Antibody Recognition of a Tissierellales Acyl Carrier Protein

The target is an acyl carrier protein from Tissierellales: MDKKEIVQSLKKIFSKYFNIDEEFKEENFDKALTGFFSFDYSDLVYLYILIEEIFNITIDGRQLREYRFNTVNGIVKVVMESMPI

The starting antibody Fv has a heavy chain (HC) and a light chain (LC), each numbered sequentially: VH: DVQLQESGPSLVKPSQTLSLTCSVTGDSIFPGAWSWIRKFPGNRLEYMGYVGYSGSTSYNPSLKSRISITRDTSKNQYYLDLNSVTTEDTATYYCANRSKTYWGQGTLVTVSA VL: DIVLTQSPATLSVTPGNSVSLSCRASQSVDFLLHWYQQKSHESPRLLIKAVSYLMSGIPSRFSGSGSGTDFTLSINSVETEDFGMYFCQQNYSKYPTFGGGTKLEIK

Predicted complex (target, then binder):
Amino acid sequence: MDKKEIVQSLKKIFSKYFNIDEEFKEENFDKALTGFFSFDYSDLVYLYILIEEIFNITIDGRQLREYRFNTVNGIVKVVMESMPI
Amino acid sequence: DVQLQESGPSLVKPSQTLSLTCSVTGDSIFPGAWSWIRKFPGNRLEYMGYVGYSGSTSYNPSLKSRISITRDTSKNQYYLDLNSVTTEDTATYYCANRSKTYWGQGTLVTVSA
Amino acid sequence: DIVLTQSPATLSVTPGNSVSLSCRASQSVDFLLHWYQQKSHESPRLLIKAVSYLMSGIPSRFSGSGSGTDFTLSINSVETEDFGMYFCQQNYSKYPTFGGGTKLEIK
Repeated sequence: MDKKEIVQSLKKIFSKYFNIDEEFKEENFDKALTGFFSFDYSDLVYLYILIEEIFNITIDGRQLREYRFNTVNGIVKVVMESMPI
Repeated sequence: DVQLQESGPSLVKPSQTLSLTCSVTGDSIFPGAWSWIRKFPGNRLEYMGYVGYSGSTSYNPSLKSRISITRDTSKNQYYLDLNSVTTEDTATYYCANRSKTYWGQGTLVTVSA
Repeated sequence: DIVLTQSPATLSVTPGNSVSLSCRASQSVDFLLHWYQQKSHESPRLLIKAVSYLMSGIPSRFSGSGSGTDFTLSINSVETEDFGMYFCQQNYSKYPTFGGGTKLEIK
């Protein structure tokens, strides 16, 4: 799965589960989910659950800390690291 | 919908290699990662490792020199090889997807002379 | 390595009563703590993910709580189908570990 496919899947997740549509664009992908996107902690936990299930991956504590999971681009990096080269 | 099935010998002699196959139906090996977990007598569970979408692996350090997890994408099969087994490797062996929402039925492997 | 200690090892309960099962981690695992059920002659089944997220198809009498190092699985009004083993599991560290399990049995 390439970056474009990951981003399209994330767009659907943000729209369906968080009611975020217009704000989901590349210029905002390095902005904090807990800031610009107004996520609270429970939203982050729920997003974590959705990503593990939809992409069939496991996200460990190192990945959450190292890849800035609190940004769309950080999530893309986590998913790509858990997917094949 | 995904189903997993372990297969292989139920009895292995000490010092030999334990070899098991996990057959997956309903999904392909791509995308995703597939894990091996074992349950010892006395109900202790141990994560053994996984093989990822690209064929990359991650192993429990306690098994690092003895374990190999491989895959065959054309057969939707995952393989566990555990070298130099002892009676302490007697356990029920499970395969599971990485998120652990699907598990195989488990296969008991006894290591005995 | 992160050790998960479950207590009690065995919990005897009369159906209809409520119980709580404890899982204590040797260091913080954040929200990366999960619960599995394993009935006799069955494979483990993921019950609760990320402390408190109930998986699809799991009865609402199951709930999870806790944070950091101290976690609880609660079963409100235990039913006969609930007897079996319960395991917690963490994936905060690079290599997941499981608790030793709690056996829930009929009193």

All structures and binding changes here are computed predictions, not measurements.

The first candidate changes Y to A at LC position 53 and K to W at LC position 94. Its binding outlook is likely negative. One mutation removes an aromatic ring and the other trades a charge for one, but neither this candidate nor the starting antibody docks convincingly, so contacts cannot explain the result. The start remains the parent sequence, the best design so far.

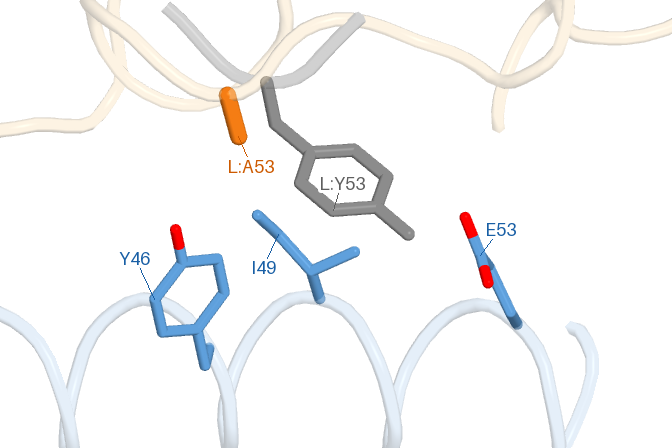
LC Y to A at position 53 with target Y46, I49 and E53, showing the old side chain in gray, the new in orange and target residues in blue. Each close-up shows one of several predicted models, with close polar atoms joined by dashes; a bond that most other predictions lack is treated as absent in the text.

For G to Y at HC position 32 with Y to I at LC position 53, the model expects binding to fall. The first HC loop gains bulk and the second LC loop loses a ring, with no reliable placement on the target to interpret. Neither mutation is kept.

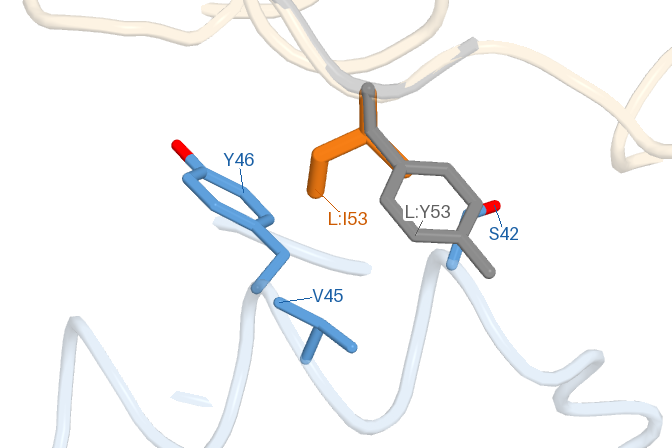
LC Y to I at position 53 with target S42, V45 and Y46, the old binder laid onto the new pose.

With S to A at HC position 54 and F to L at LC position 31, predicted binding deteriorates. These mutations remove a hydroxyl and an aromatic ring, respectively. Docking is still uncertain, and the parent sequence stands.

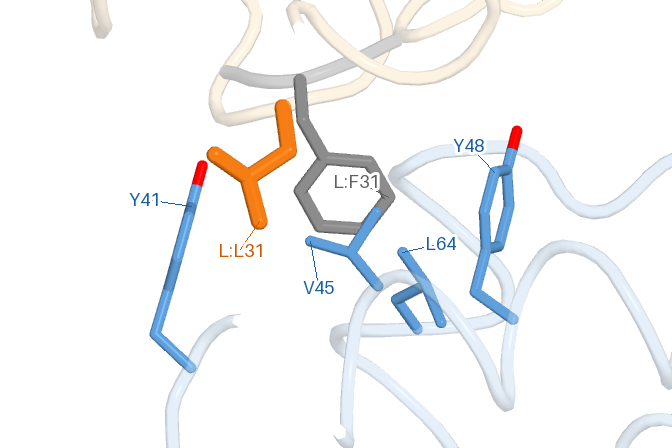
LC F to L at position 31 with target Y41, V45, Y48 and L64.

Changing F to Y at LC position 31 and N to H at LC position 91 gives a likely negative binding outlook. The added hydroxyl and imidazole offer new hydrogen-bonding options, yet no dependable pose emerges, and both are dropped.

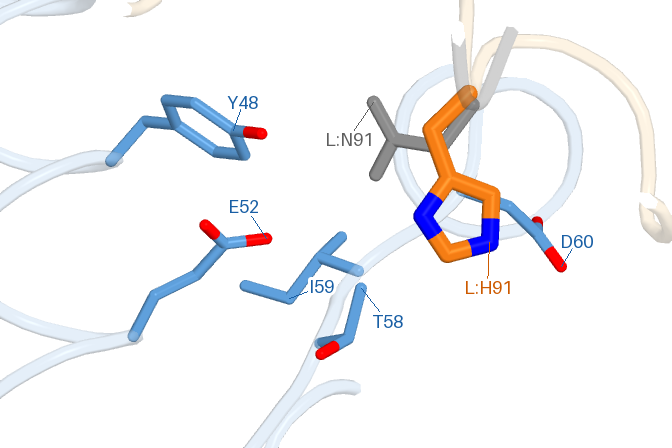
LC N to H at position 91 with target Y48, E52, T58, I59 and D60.

For N to S at LC position 91 and S to D at LC position 93, the model expects binding to rise. A credible complex now appears. In the third LC loop, S91 hydrogen-bonds to Y48 on a target helix, while D93 grazes target D60. A compact hydroxyl may fit beside Y48 better than an amide, though the mutations are not separated. This becomes the parent sequence.

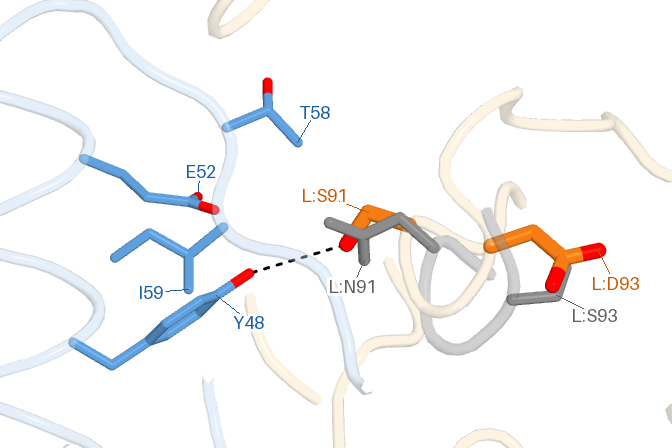
LC N to S at position 91 and S to D at position 93 with target Y48, E52, T58 and I59.

With F to L at HC position 30 and S to V at HC position 54, predicted binding holds about steady. HC L30 loses the phenylalanine's faint contact with target E53 and N56. HC V54 rests against target P84 and I85, where serine met only I85. A small loss and gain may cancel, and the parent sequence is retained.

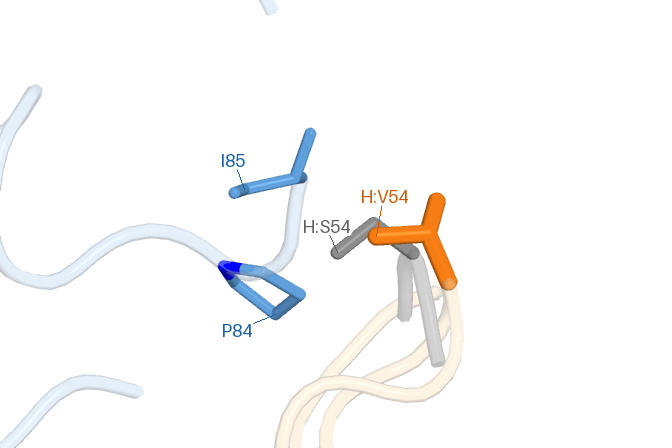
HC S to V at position 54 with target P84 and I85.

The binding outlook for R to P at HC position 98 with S to R at LC position 91 is likely negative. HC R98 had lain against target I57 and T58, and LC S91 had bonded to target Y48; now the pose becomes unreliable. Proline constrains the backbone and arginine needs far more room than serine, so either could be responsible. Both are discarded.

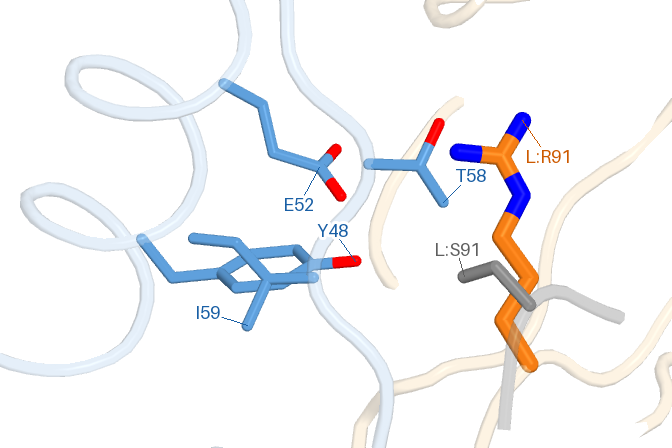
LC S to R at position 91 with target Y48, E52, T58 and I59.

For A to G at HC position 33, the model expects binding to rise. The backbone hydrogen bond to target N56 survives, and the gains appear nearby: HC N97 and R98 close against N56, and HC S54 bonds to the backbone of target P84, although HC R98 leaves target T58. Removing a methyl group plausibly lets the loops settle around N56. This lone mutation enters the parent sequence.

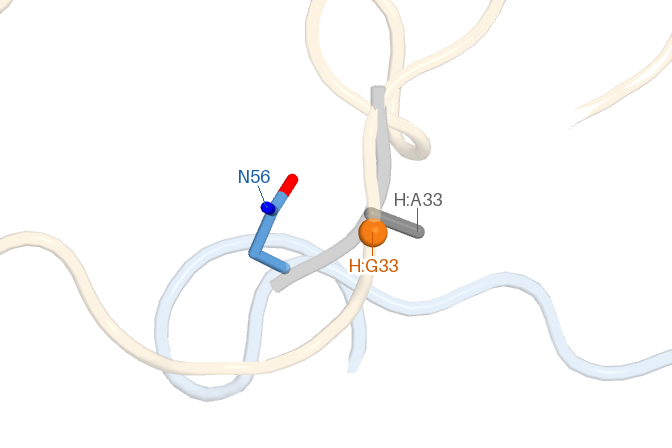
HC A to G at position 33 with target N56.

With H to G at LC position 34 and S to R at LC position 91, predicted binding deteriorates sharply. LC G34 loses the histidine's light touch on target Y48. LC R91 keeps the hydrogen bond to Y48 and adds a salt bridge to target E52 and a backbone bond to target G61. However, the pose shifts. Despite fresh HC packing on target P84 and T58, HC G33 and S54 lose their bonds to target N56 and P84, and HC P31 leaves target M83. The local gains apparently cannot repay these losses, and the candidate is set aside.

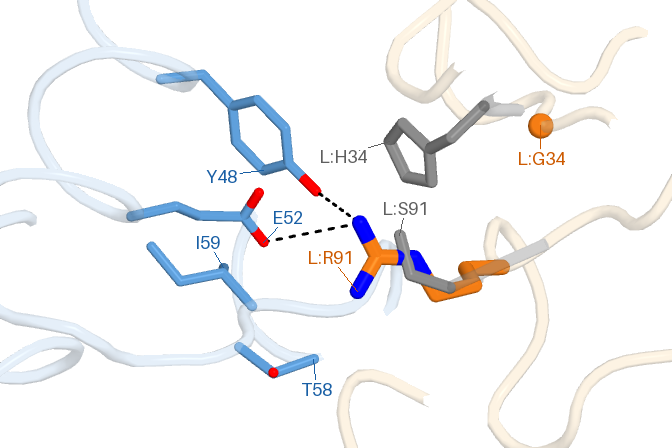
LC S to R at position 91 and H to G at position 34 with target Y48, E52, T58 and I59.

Changing K to M at HC position 100 and P to I at LC position 96 gives a likely positive binding outlook. Neither residue at HC 100 engages the target steadily, and LC I96 only brushes target T58, which proline did not. Such sparse contacts leave the gain unexplained. Both mutations are carried forward.

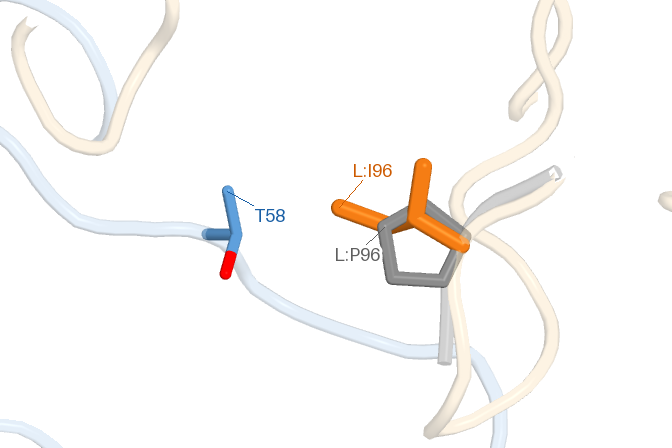
LC P to I at position 96 with target T58.

For G to K at HC position 32 and Y to F at HC position 53, the model expects binding to fall. HC G32 had skimmed target F55, N56, I57 and M83; lysine presses on N56 alone. HC F53 gains packing on target M83 and P84, but HC P31 loses M83, HC R98 stops packing on N56, and HC S99 loses a hydrogen bond to it. The lysine may crowd its neighbors. The parent sequence stays.

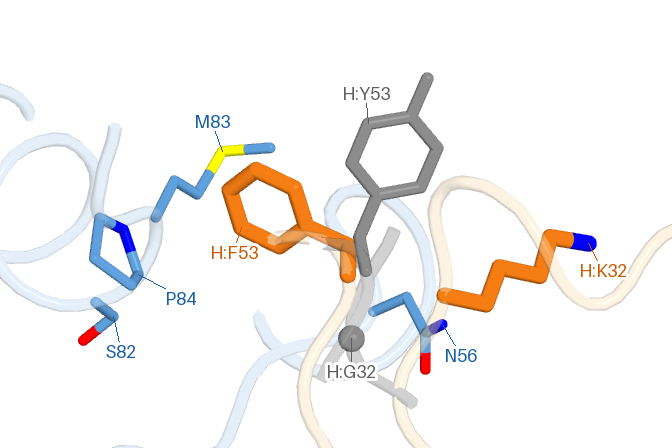
HC G to K at position 32 and Y to F at position 53 with target N56, S82, M83 and P84, the old binder laid onto the new pose.

With G to Q at HC position 32 and Y to T at LC position 53, predicted binding deteriorates markedly. HC Q32 packs against and hydrogen-bonds to target N56, and HC Y53 reaches target P84, but HC P31 loses target M83 and HC S54 loses its bond to P84. LC Y53 had covered target Y46 and I49, whereas threonine reaches only I49. Crowding and lost aromatic surface may both contribute, and neither mutation is adopted.

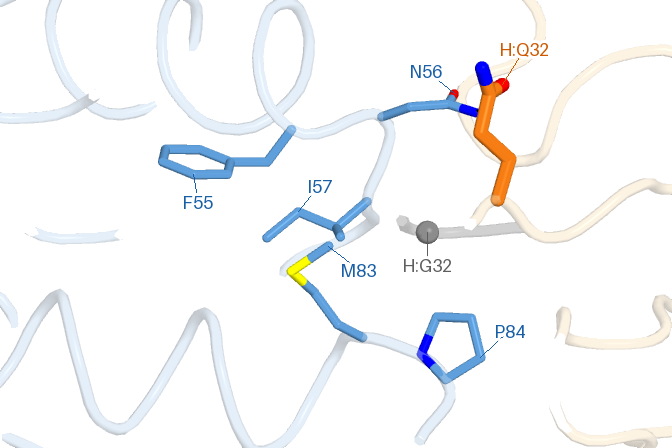
HC G to Q at position 32 with target F55, N56, I57, M83 and P84.

The binding outlook for S to D at LC position 91 with Y to H at LC position 92 is likely strongly negative. In the parent sequence, LC S91 now lightly contacts target Y48, I59, D60 and G61, while LC Y92 nestles against G61, bonds to it backbone to backbone, and hydrogen-bonds to target R65. The candidate has no trustworthy pose. Aspartate may be repelled by target D60, and histidine may lack tyrosine's reach. The parent sequence is unchanged.

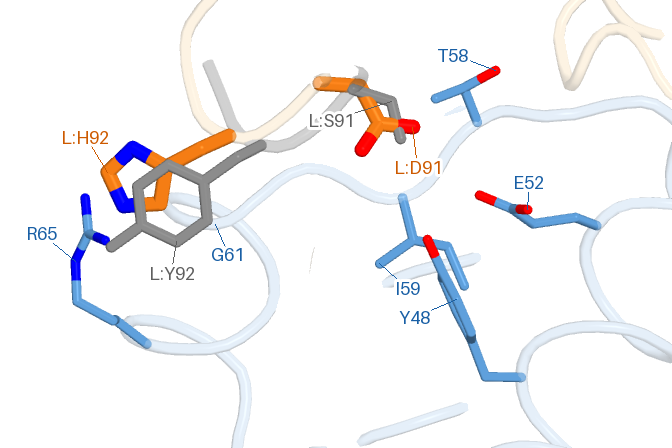
LC S to D at position 91 and Y to H at position 92 with target Y48, E52, T58, I59, G61 and R65.

For N to D at HC position 97 and R to N at HC position 98, the model expects binding to fall. HC N97 had packed and hydrogen-bonded against target N56, which aspartate, lacking a side-chain donor, merely grazes. HC N98 retains contact with target N56 and I57 and adds a backbone bond to target T58, but loses arginine's bond to the target S82 backbone. HC S99 also loses its bonds to N56, and HC P31 leaves target M83. New packing of HC F30 on target M1 and F55 seems insufficient compensation, and the pair is dropped.

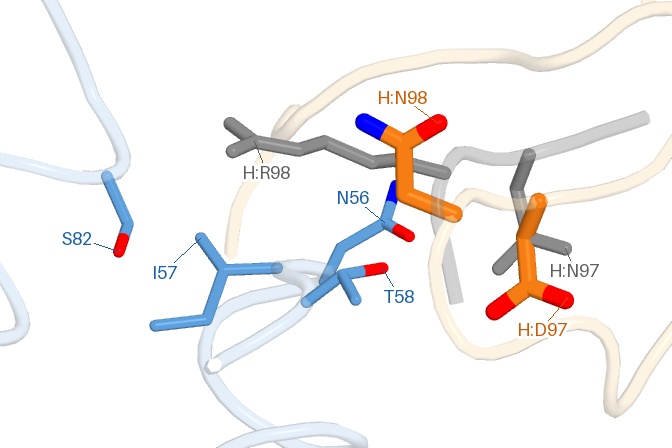
HC N to D at position 97 and R to N at position 98 with target N56, I57, T58 and S82.

With S to L at HC position 56 and D to F at LC position 30, predicted binding improves. HC L56 packs against target P84, which serine scarcely reached, and leucine suits that nonpolar ring. LC position 30 has no stable target contact before or after, though an indirect contribution remains possible. Both mutations are kept.

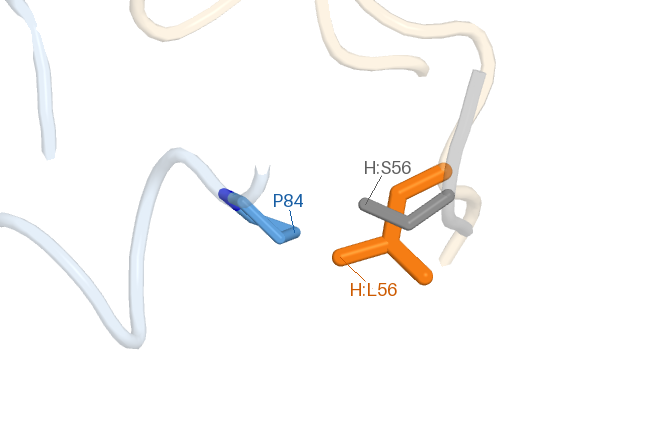
HC S to L at position 56 with target P84.

This candidate is the best overall, with a confidently modelled interface and far better predicted binding than the start: VH: DVQLQESGPSLVKPSQTLSLTCSVTGDSIFPGGWSWIRKFPGNRLEYMGYVGYSGLTSYNPSLKSRISITRDTSKNQYYLDLNSVTTEDTATYYCANRSMTYWGQGTLVTVSA VL: DIVLTQSPATLSVTPGNSVSLSCRASQSVFFLLHWYQQKSHESPRLLIKAVSYLMSGIPSRFSGSGSGTDFTLSINSVETEDFGMYFCQQSYDKYITFGGGTKLEIK

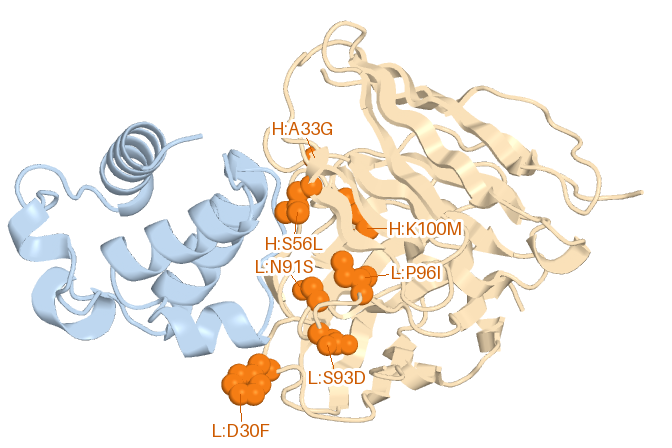
The whole final complex, with the target pale blue, the binder pale orange and side chains that differ from the start as orange spheres.

The predictions favor a binder that surrounds target loop residue N56, using hydrogen bonds from HC N97, S99 and the backbones of HC G33 and R98, with HC F30 packed alongside. Near the target's C-terminus, they favor nonpolar HC P31 and L56 against M83 and P84, while HC R98 and S54 bond to the target backbone.

On the target's helices, the predictions favor hydrophobic and aromatic surfaces: LC F31 and L32 at Y48 and L64, and LC A50 and Y53 at I49, with the tyrosine also covering Y46. LC K49 pairs with target E52, LC Y92 holds target G61 and R65, and a small serine suits LC 91.

The modelled results argue against enlarging HC G32, placing bulky or charged residues at LC 91, removing the ring at LC 53, or disturbing HC N97 and R98, although each was tried only alongside another mutation. Above all, they favor new contacts that leave the network around target N56 intact.